Editing a minibinder against a putative pterin-4-alpha-carbinolamine dehydratase

The surface this binder covers consists of a helix, a neighboring strand and nearby loops, with aromatic and aliphatic side chains bordered by acidic ones. It belongs to a putative pterin-4-alpha-carbinolamine dehydratase from Rhodopseudomonas palustris. The 66-residue minibinder meets it mainly through two helices.

Target sequence: MVERLTGRERQQALQSIAGWREVEGRDAIARSFVFTDFNEAFGFMTRVALVAEKADHHPEWRNVYKTVEVVLTTHDAGGVTRRDIDLAAAMNAIAGQFGVA

Starting binder: GEITTEIDLSNYTEEEKEEVRKIAKEHPKEFELVLKVQAKSQNKPKLKAEELRIEKDGIIVRFKRI

A model of the two together, with the target as the first chain:
């Protein structure tokens, strides 16, 4: 069972994932990824989907053409856990392969 | 039970719709995967894609729970 991150551990985890911000009014983190076109946005989502299925941890996301808006939280824990941090880091790494920092 | 998810294209330009539809036609398994993730964000049901439909204003996948 993975528990919600709090305190110093939470602050350190959030510092490790550039570009992600806490969601106002909810224990969740969010980032928008903007790509050059739909082909890249789709490639990003496909690569992330493989990671999400392997980890059995799935993002809340919305795709509008070349933009992917993502929210991460662990519903069973009532907030952000290490699983969200790990997936966020994977998303950053995949986005970086498309030249998105 | 059945779960249906989609990418809603109604606010895209016609050029954008054509690009998305073309990729969905060429890469249907990848669309099924992406939309499966979208469907699993809350309860993580195990899903099998049954049908992908390419509509005027949407790419729609119907899933069956397994």
């Amino acid at each position: 069972m993975v528990e919600r991150l709090t305190g110093r551990e939470r602050q350190q985890a959030l510092q490790s994932i550039a570009g992600w911000r806490e969601v106002e009014g909810r224990d969740a983190i969010a980032r928008s990824f903007v790509f050059t076109d739909f082909n890249e946005a789709f490639g990003f989502m496909t690569r992330v989907a493989l990671v999400a299925e392997k980890a059995d941890h799935h993002p809340e996301w919305r795709n509008v053409y070349k933009t992917v808006e993502v929210v991460l939280t662990t519903h069973d824990a009532g907030g952000v856990t290490r699983r969200d941090i790990d997936l966020a880091a994977a998303m950053n790494a995949i986005a970086g392969q498309f030249g998105v920092a | 039970g059945e779960i249906t998810t989609e990418i809603d294209l109604s606010n895209y330009t016609e050029e954008e719709k054509e690009e998305v539809r073309k990729i969905a036609k060429e890469h249907p398994k990848e669309f099924e995967l992406v939309l499966k993730v979208q469907a699993k964000s809350q309860n993580k049901p195990k899903l099998k894609a049954e049908e992908l439909r390419i509509e005027k204003d949407g790419i729609i996948v119907r899933f069956k729970r397994i």

All structures here are modeled, and every effect on binding is an estimate that no experiment has checked. Edits always refer to the binder and are made on the parent, the best design so far.

The first design combines L33T, V37I, K48F and I60T. Leu33 rests on target Ala49 and Leu50, and Val37 on Ala49, His58, Pro59 and Trp61; the other two make no lasting contact. It comes out far behind in the prediction, with no reliable placement on the target. Threonine may cover the nonpolar patch poorly, though the strand edits could also disturb the fold.

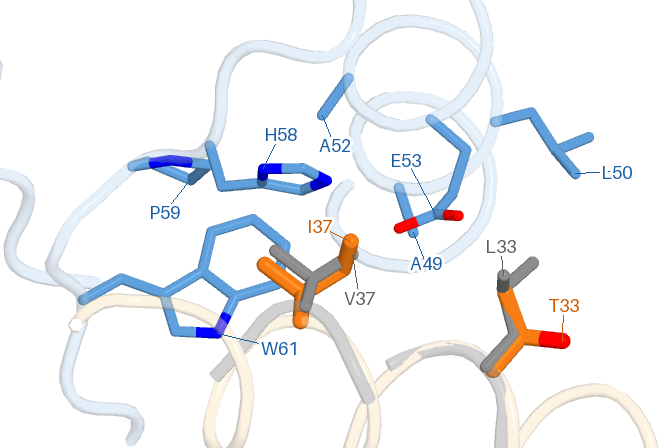
V37I and L33T near target Ala49, Leu50 and Trp61, with old side chains gray, new ones orange and target residues blue. Dashes in these pictures mark polar contacts in a single prediction; some don't hold up in repeat predictions, and the text doesn't count them.

Next come E19Q, H27N and Q38S. Glu19 hydrogen-bonds to target Tyr65 but lies near the like-charged Asp37, His27 grazes target Phe42, and Gln38 leans on target Trp61. The prediction puts this design ahead, and it becomes the parent. Gln19 hydrogen-bonds to both Asp37 and Tyr65, Ser38 to Trp61, and Asn27 still grazes Phe42. Relieved repulsion and new hydrogen bonds may both contribute.

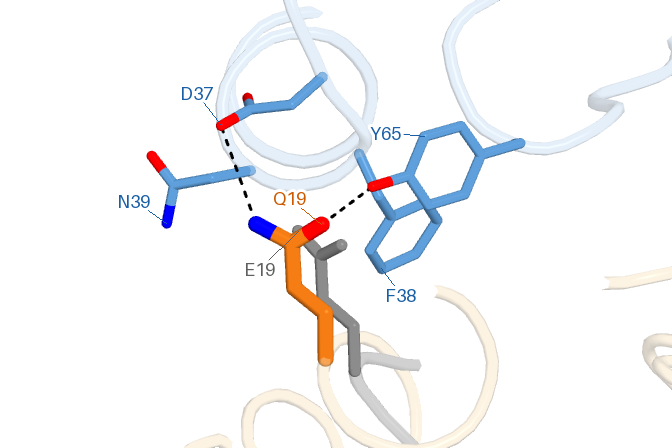
E19Q beside target Asp37 and Tyr65.

T5V, I7F and N43I replace residues with no persistent target contact. This design comes out behind. Phe7 reaches target Phe38 and Asn63, and some contacts form elsewhere, while Gln19 loses its bond to target Asp37. These mixed changes do not clearly explain the setback.

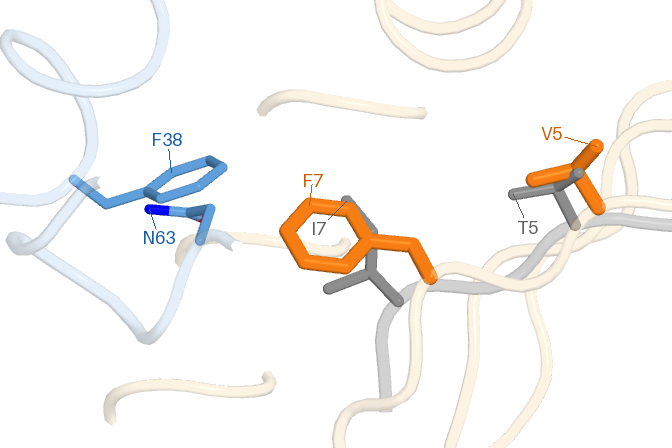
I7F and T5V with target Phe38 and Asn63.

K36N, K40E, S41Y and Q42T alter the binder's second helix. Both lysines form salt bridges with target Glu53, Lys40 also touches target His58, and Ser41 and Gln42 contact target Glu60. The design falls far behind in the prediction, and its binding mode is uncertain. Removing positive charge and adding an acid near Glu53 is a plausible cause, as is crowding by tyrosine.

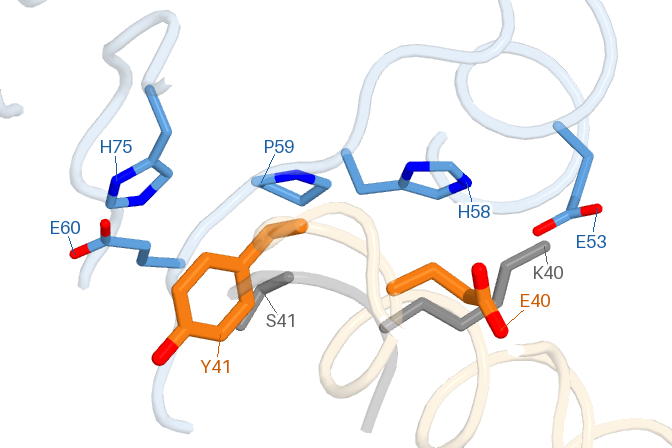
S41Y and K40E near target Glu53, His58 and Glu60.

V20L alone enlarges a first-helix residue that sits against target Phe38. It comes out far behind, without a dependable modeled complex. Since both side chains are hydrophobic, the likely problem is shape: leucine may not fit the space valine fills.

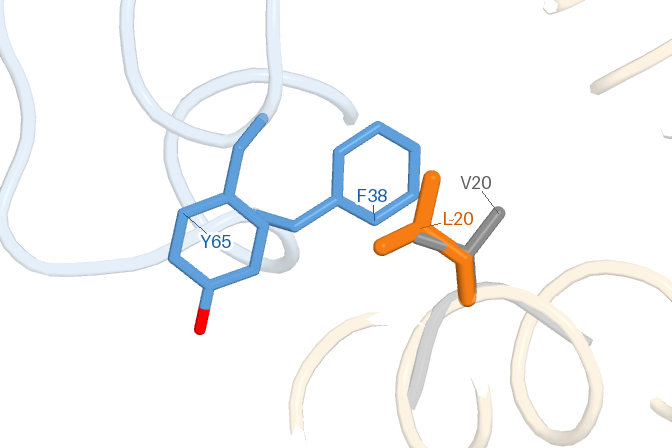
V20L beside target Phe38 and Tyr65.

T5V and I7F return, now with E32A and P45G; none of the old residues steadily touches the target. This design comes out ahead, and all four edits pass to the new parent. Phe7 again meets target Phe38 and Asn63, and Gln19 again loses its Asp37 bond. Binder Lys44 gives up a hydrogen bond to the backbone of target Asp56 but escapes the like charge of target Arg83. Aromatic packing may help, yet it also appeared in a losing design, so the accompanying edits seem to matter.

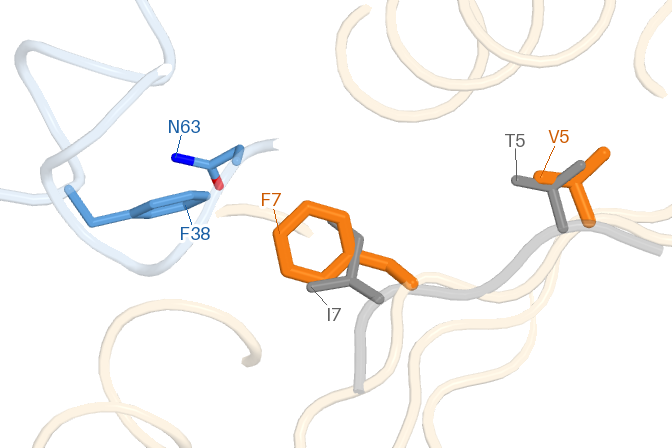
I7F and T5V shown with target Phe38 and Asn63.

V34D puts an acid where valine contacts target Met45 and Thr46. The prediction leaves it far behind, with no convincing docked arrangement. Burying a charge without a partner is costly, and that probably happens here.

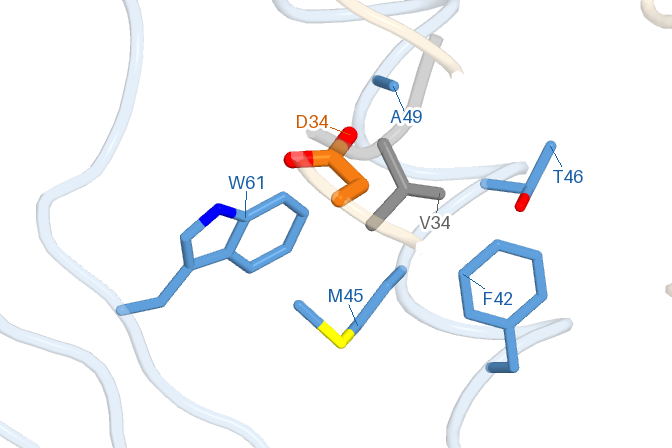
V34D among target Phe42, Met45 and Thr46.

S10K and Q42L change residues that lack stable target contacts in this parent. The design comes out about level, and the parent stays. Neither new side chain engages the target.

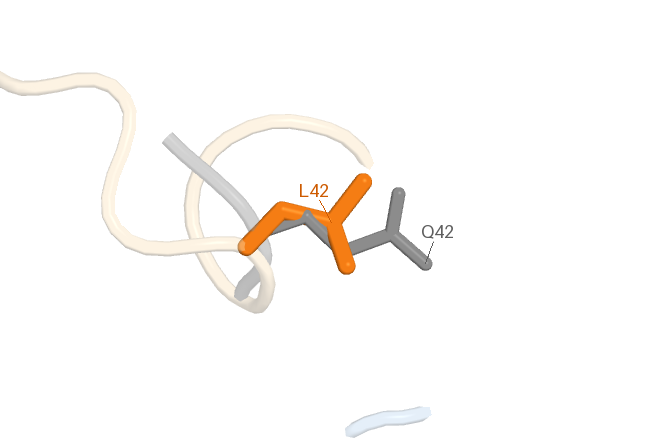
Q42L, with no target residue close enough to draw.

S10K is then paired with N43I, again at positions without regular contacts. This design edges slightly ahead in the prediction and becomes the parent. Neither Lys10 nor Ile43 gains a partner, so contacts do not explain the gain.

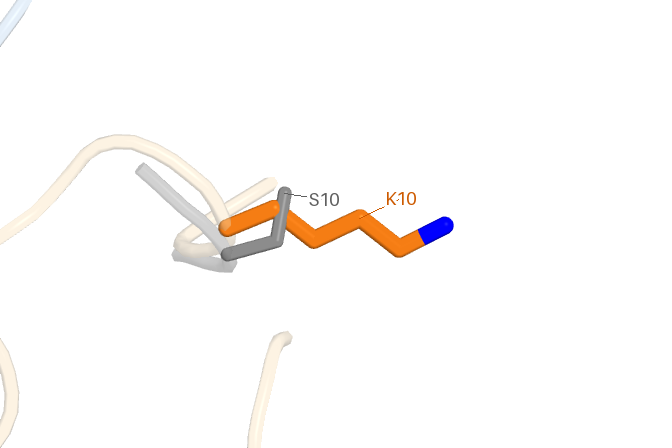
S10K, with no target residue near enough to show.

The next design carries Y12L, E30H, F31L and S38L. Tyr12 lies against target Tyr65 and hydrogen-bonds to its backbone. Glu30 touches target Phe42 and Thr46, Phe31 touches target Phe38 and Phe42, and Ser38 bonds to target Trp61. It comes out far behind and cannot be placed reliably. Losing aromatic packing and hydrogen-bonding groups together may be responsible.

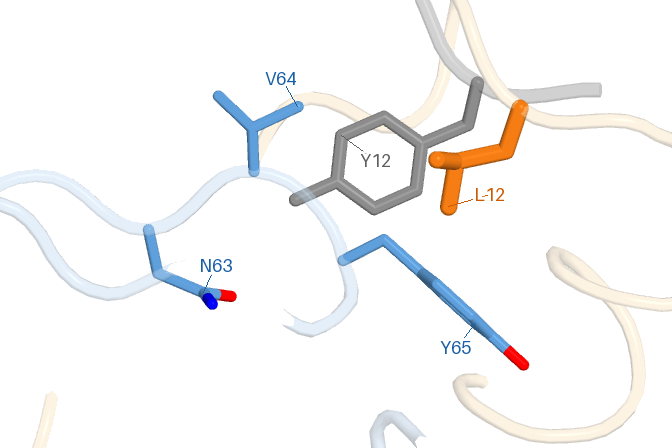
Y12L near target Asn63, Val64 and Tyr65.

Y12N and S38V revisit the binder's hydrogen bonds to target Tyr65 and Trp61. The pair comes out behind. Asn12 and Val38 only brush those partners, and binder Lys40 moves its salt bridge from target Glu53 to Asp56. Valine lacks serine's hydroxyl, which may account for part of the loss.

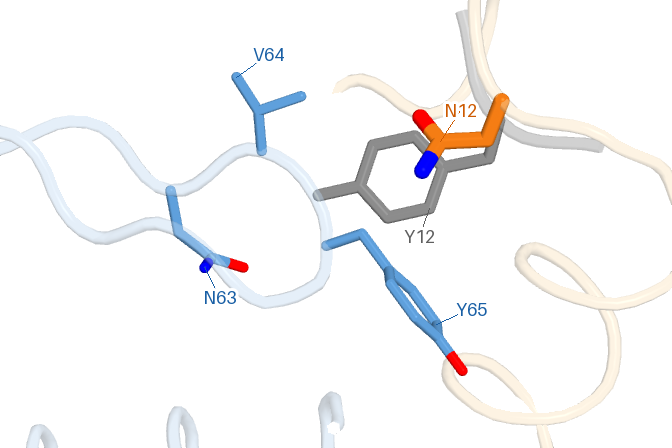
Y12N beside target Val64 and Tyr65.

Q19E, V37I, A39S and S41G follow. Gln19 bonds to target Tyr65, Val37 sits between target Ala49 and Trp61, Ser41 contacts target Glu60, and Ala39 has no regular partner. In the prediction this design is behind. Glu19 again approaches target Asp37, Ile37 trades target His58 for Ala52 and Glu53, and Gly41 loses Glu60. The Lys40 salt bridge also disappears. Repulsion and altered helix packing are both plausible costs.

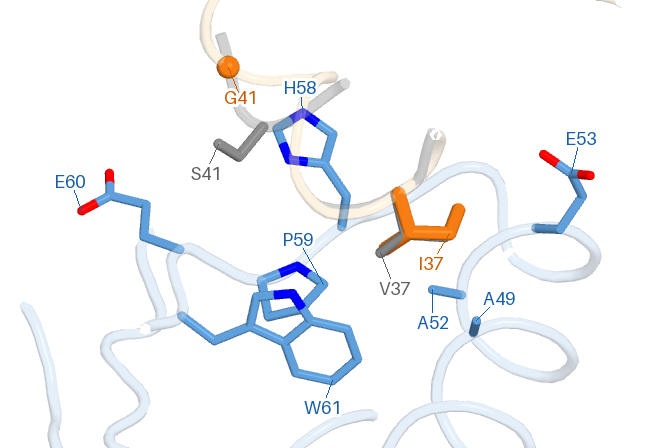
V37I and S41G near target Glu53, His58, Glu60 and Trp61.

Another design joins Q19N and L33K with V37I, changing the contacts to target Tyr65 and to the patch around Ala49, Leu50 and Trp61. It comes out far behind. Asn19 keeps the hydrogen bond and Ile37 keeps valine's partners, but Lys33 scarcely reaches Ala49, and binder Lys36 loses its salt bridge. Lost hydrophobic cover at position 33 is a likely cause, though no edit is isolated.

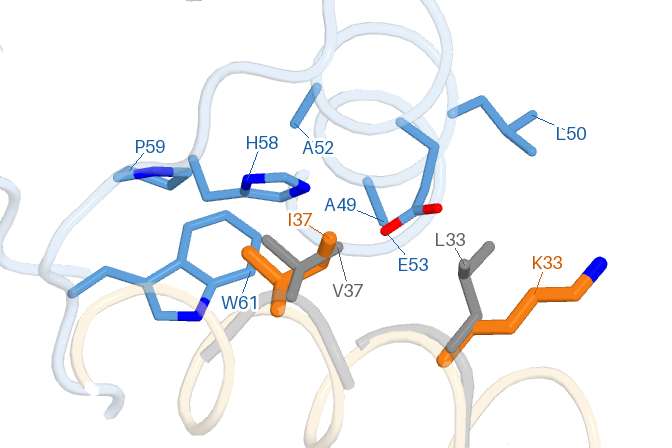
V37I and L33K near target Ala49, Leu50 and Glu53.

Y12F removes the hydroxyl from the tyrosine bonded to the backbone of target Tyr65, while V34F enlarges a residue touching target Phe42, Met45 and Thr46. The prediction places the pair far behind. Phe12 still packs but forms no hydrogen bond, Phe34 loses Thr46, and binder Phe7 leaves target Phe38. The ring at position 34 is probably too bulky.

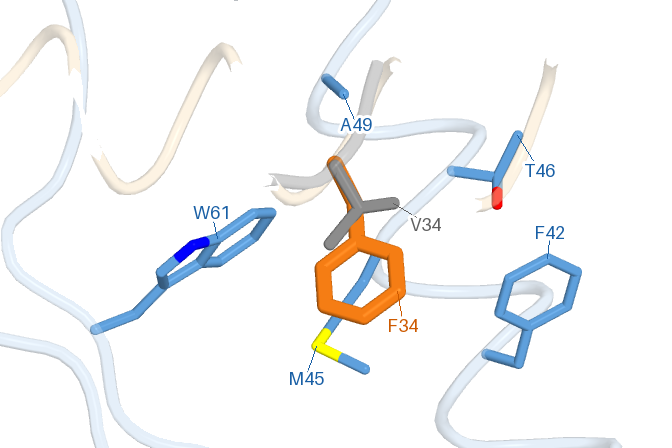
V34F among target Phe42, Met45, Thr46 and Trp61.

Y12N now appears alone, replacing the ring that rests on target Tyr65. It comes out slightly ahead and is carried forward. Asn12 only skims Tyr65, so contacts do not explain the improvement. Tyrosine is evidently dispensable here, which points to S38V as the liability in the earlier pair.

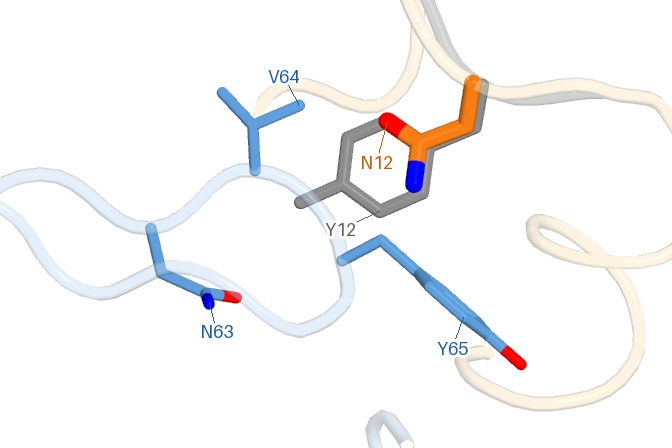
Y12N with target Asn63, Val64 and Tyr65.

N12I and K40Q replace that lightly engaged asparagine and a lysine that pairs with target Glu53 and touches His58. The prediction is about even, so the parent stays. Ile12 grazes target Val64 and Tyr65, and Gln40 keeps His58 without the salt bridge. A new bridge from binder Lys46 to target Asp56 may compensate.

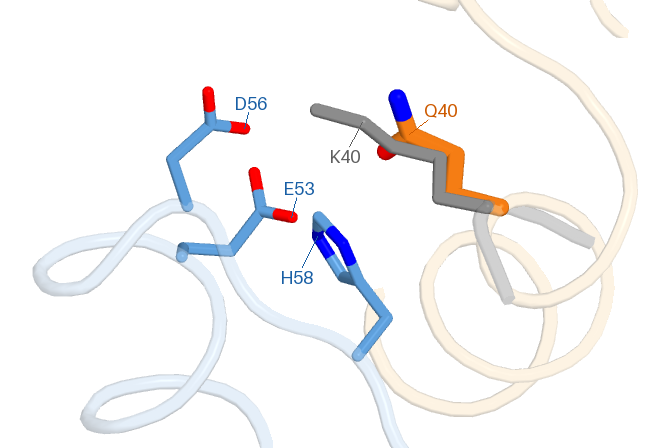
K40Q near target Glu53, Asp56 and His58.

The best design overall carries T5V, I7F, S10K, Y12N, E19Q, H27N, E32A, Q38S, N43I and P45G. It comes out far ahead of the start in the prediction, with a confidently modeled interface.

Final binder: GEITVEFDLKNNTEEEKEQVRKIAKENPKEFALVLKVSAKSQIKGKLKAEELRIEKDGIIVRFKRI

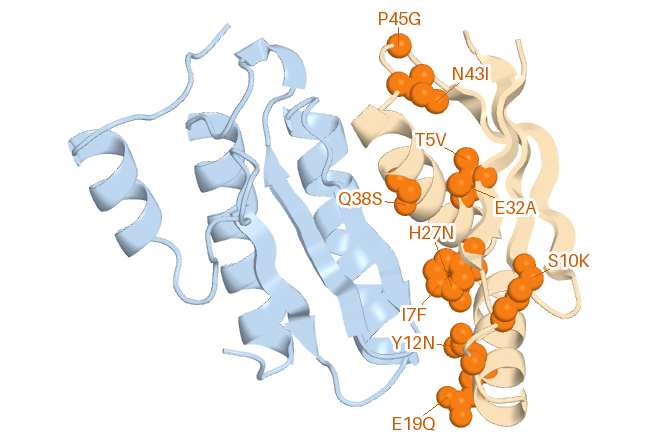
The final complex, with the target pale blue, the binder pale orange and side chains that differ from the start as orange spheres.

The predictions favor a closely fitted hydrophobic center. Binder Phe7, Val20, Ile23 and Phe31 gather around target Phe38, with the last two also covering Phe42. Leu33, Val34 and Val37 follow the target helix from Met45 to Leu50, and Val37 reaches Trp61. Valine is favored over leucine at 20 and over aspartate at 34. Designs with a ring at 34, a polar residue at 33 or isoleucine at 37 also fall behind, although each includes other edits.

Around that center, the predictions favor neutral glutamine at 19 near target Asp37, a small hydrogen-bonding serine at 38 beside target Trp61, and lysine facing target Glu53, with Lys40 apparently replaceable while Lys36 remains. Position 12 needs no aromatic ring. The main things to avoid are acids beside the target's acids, and charge or extra bulk where the valines sit.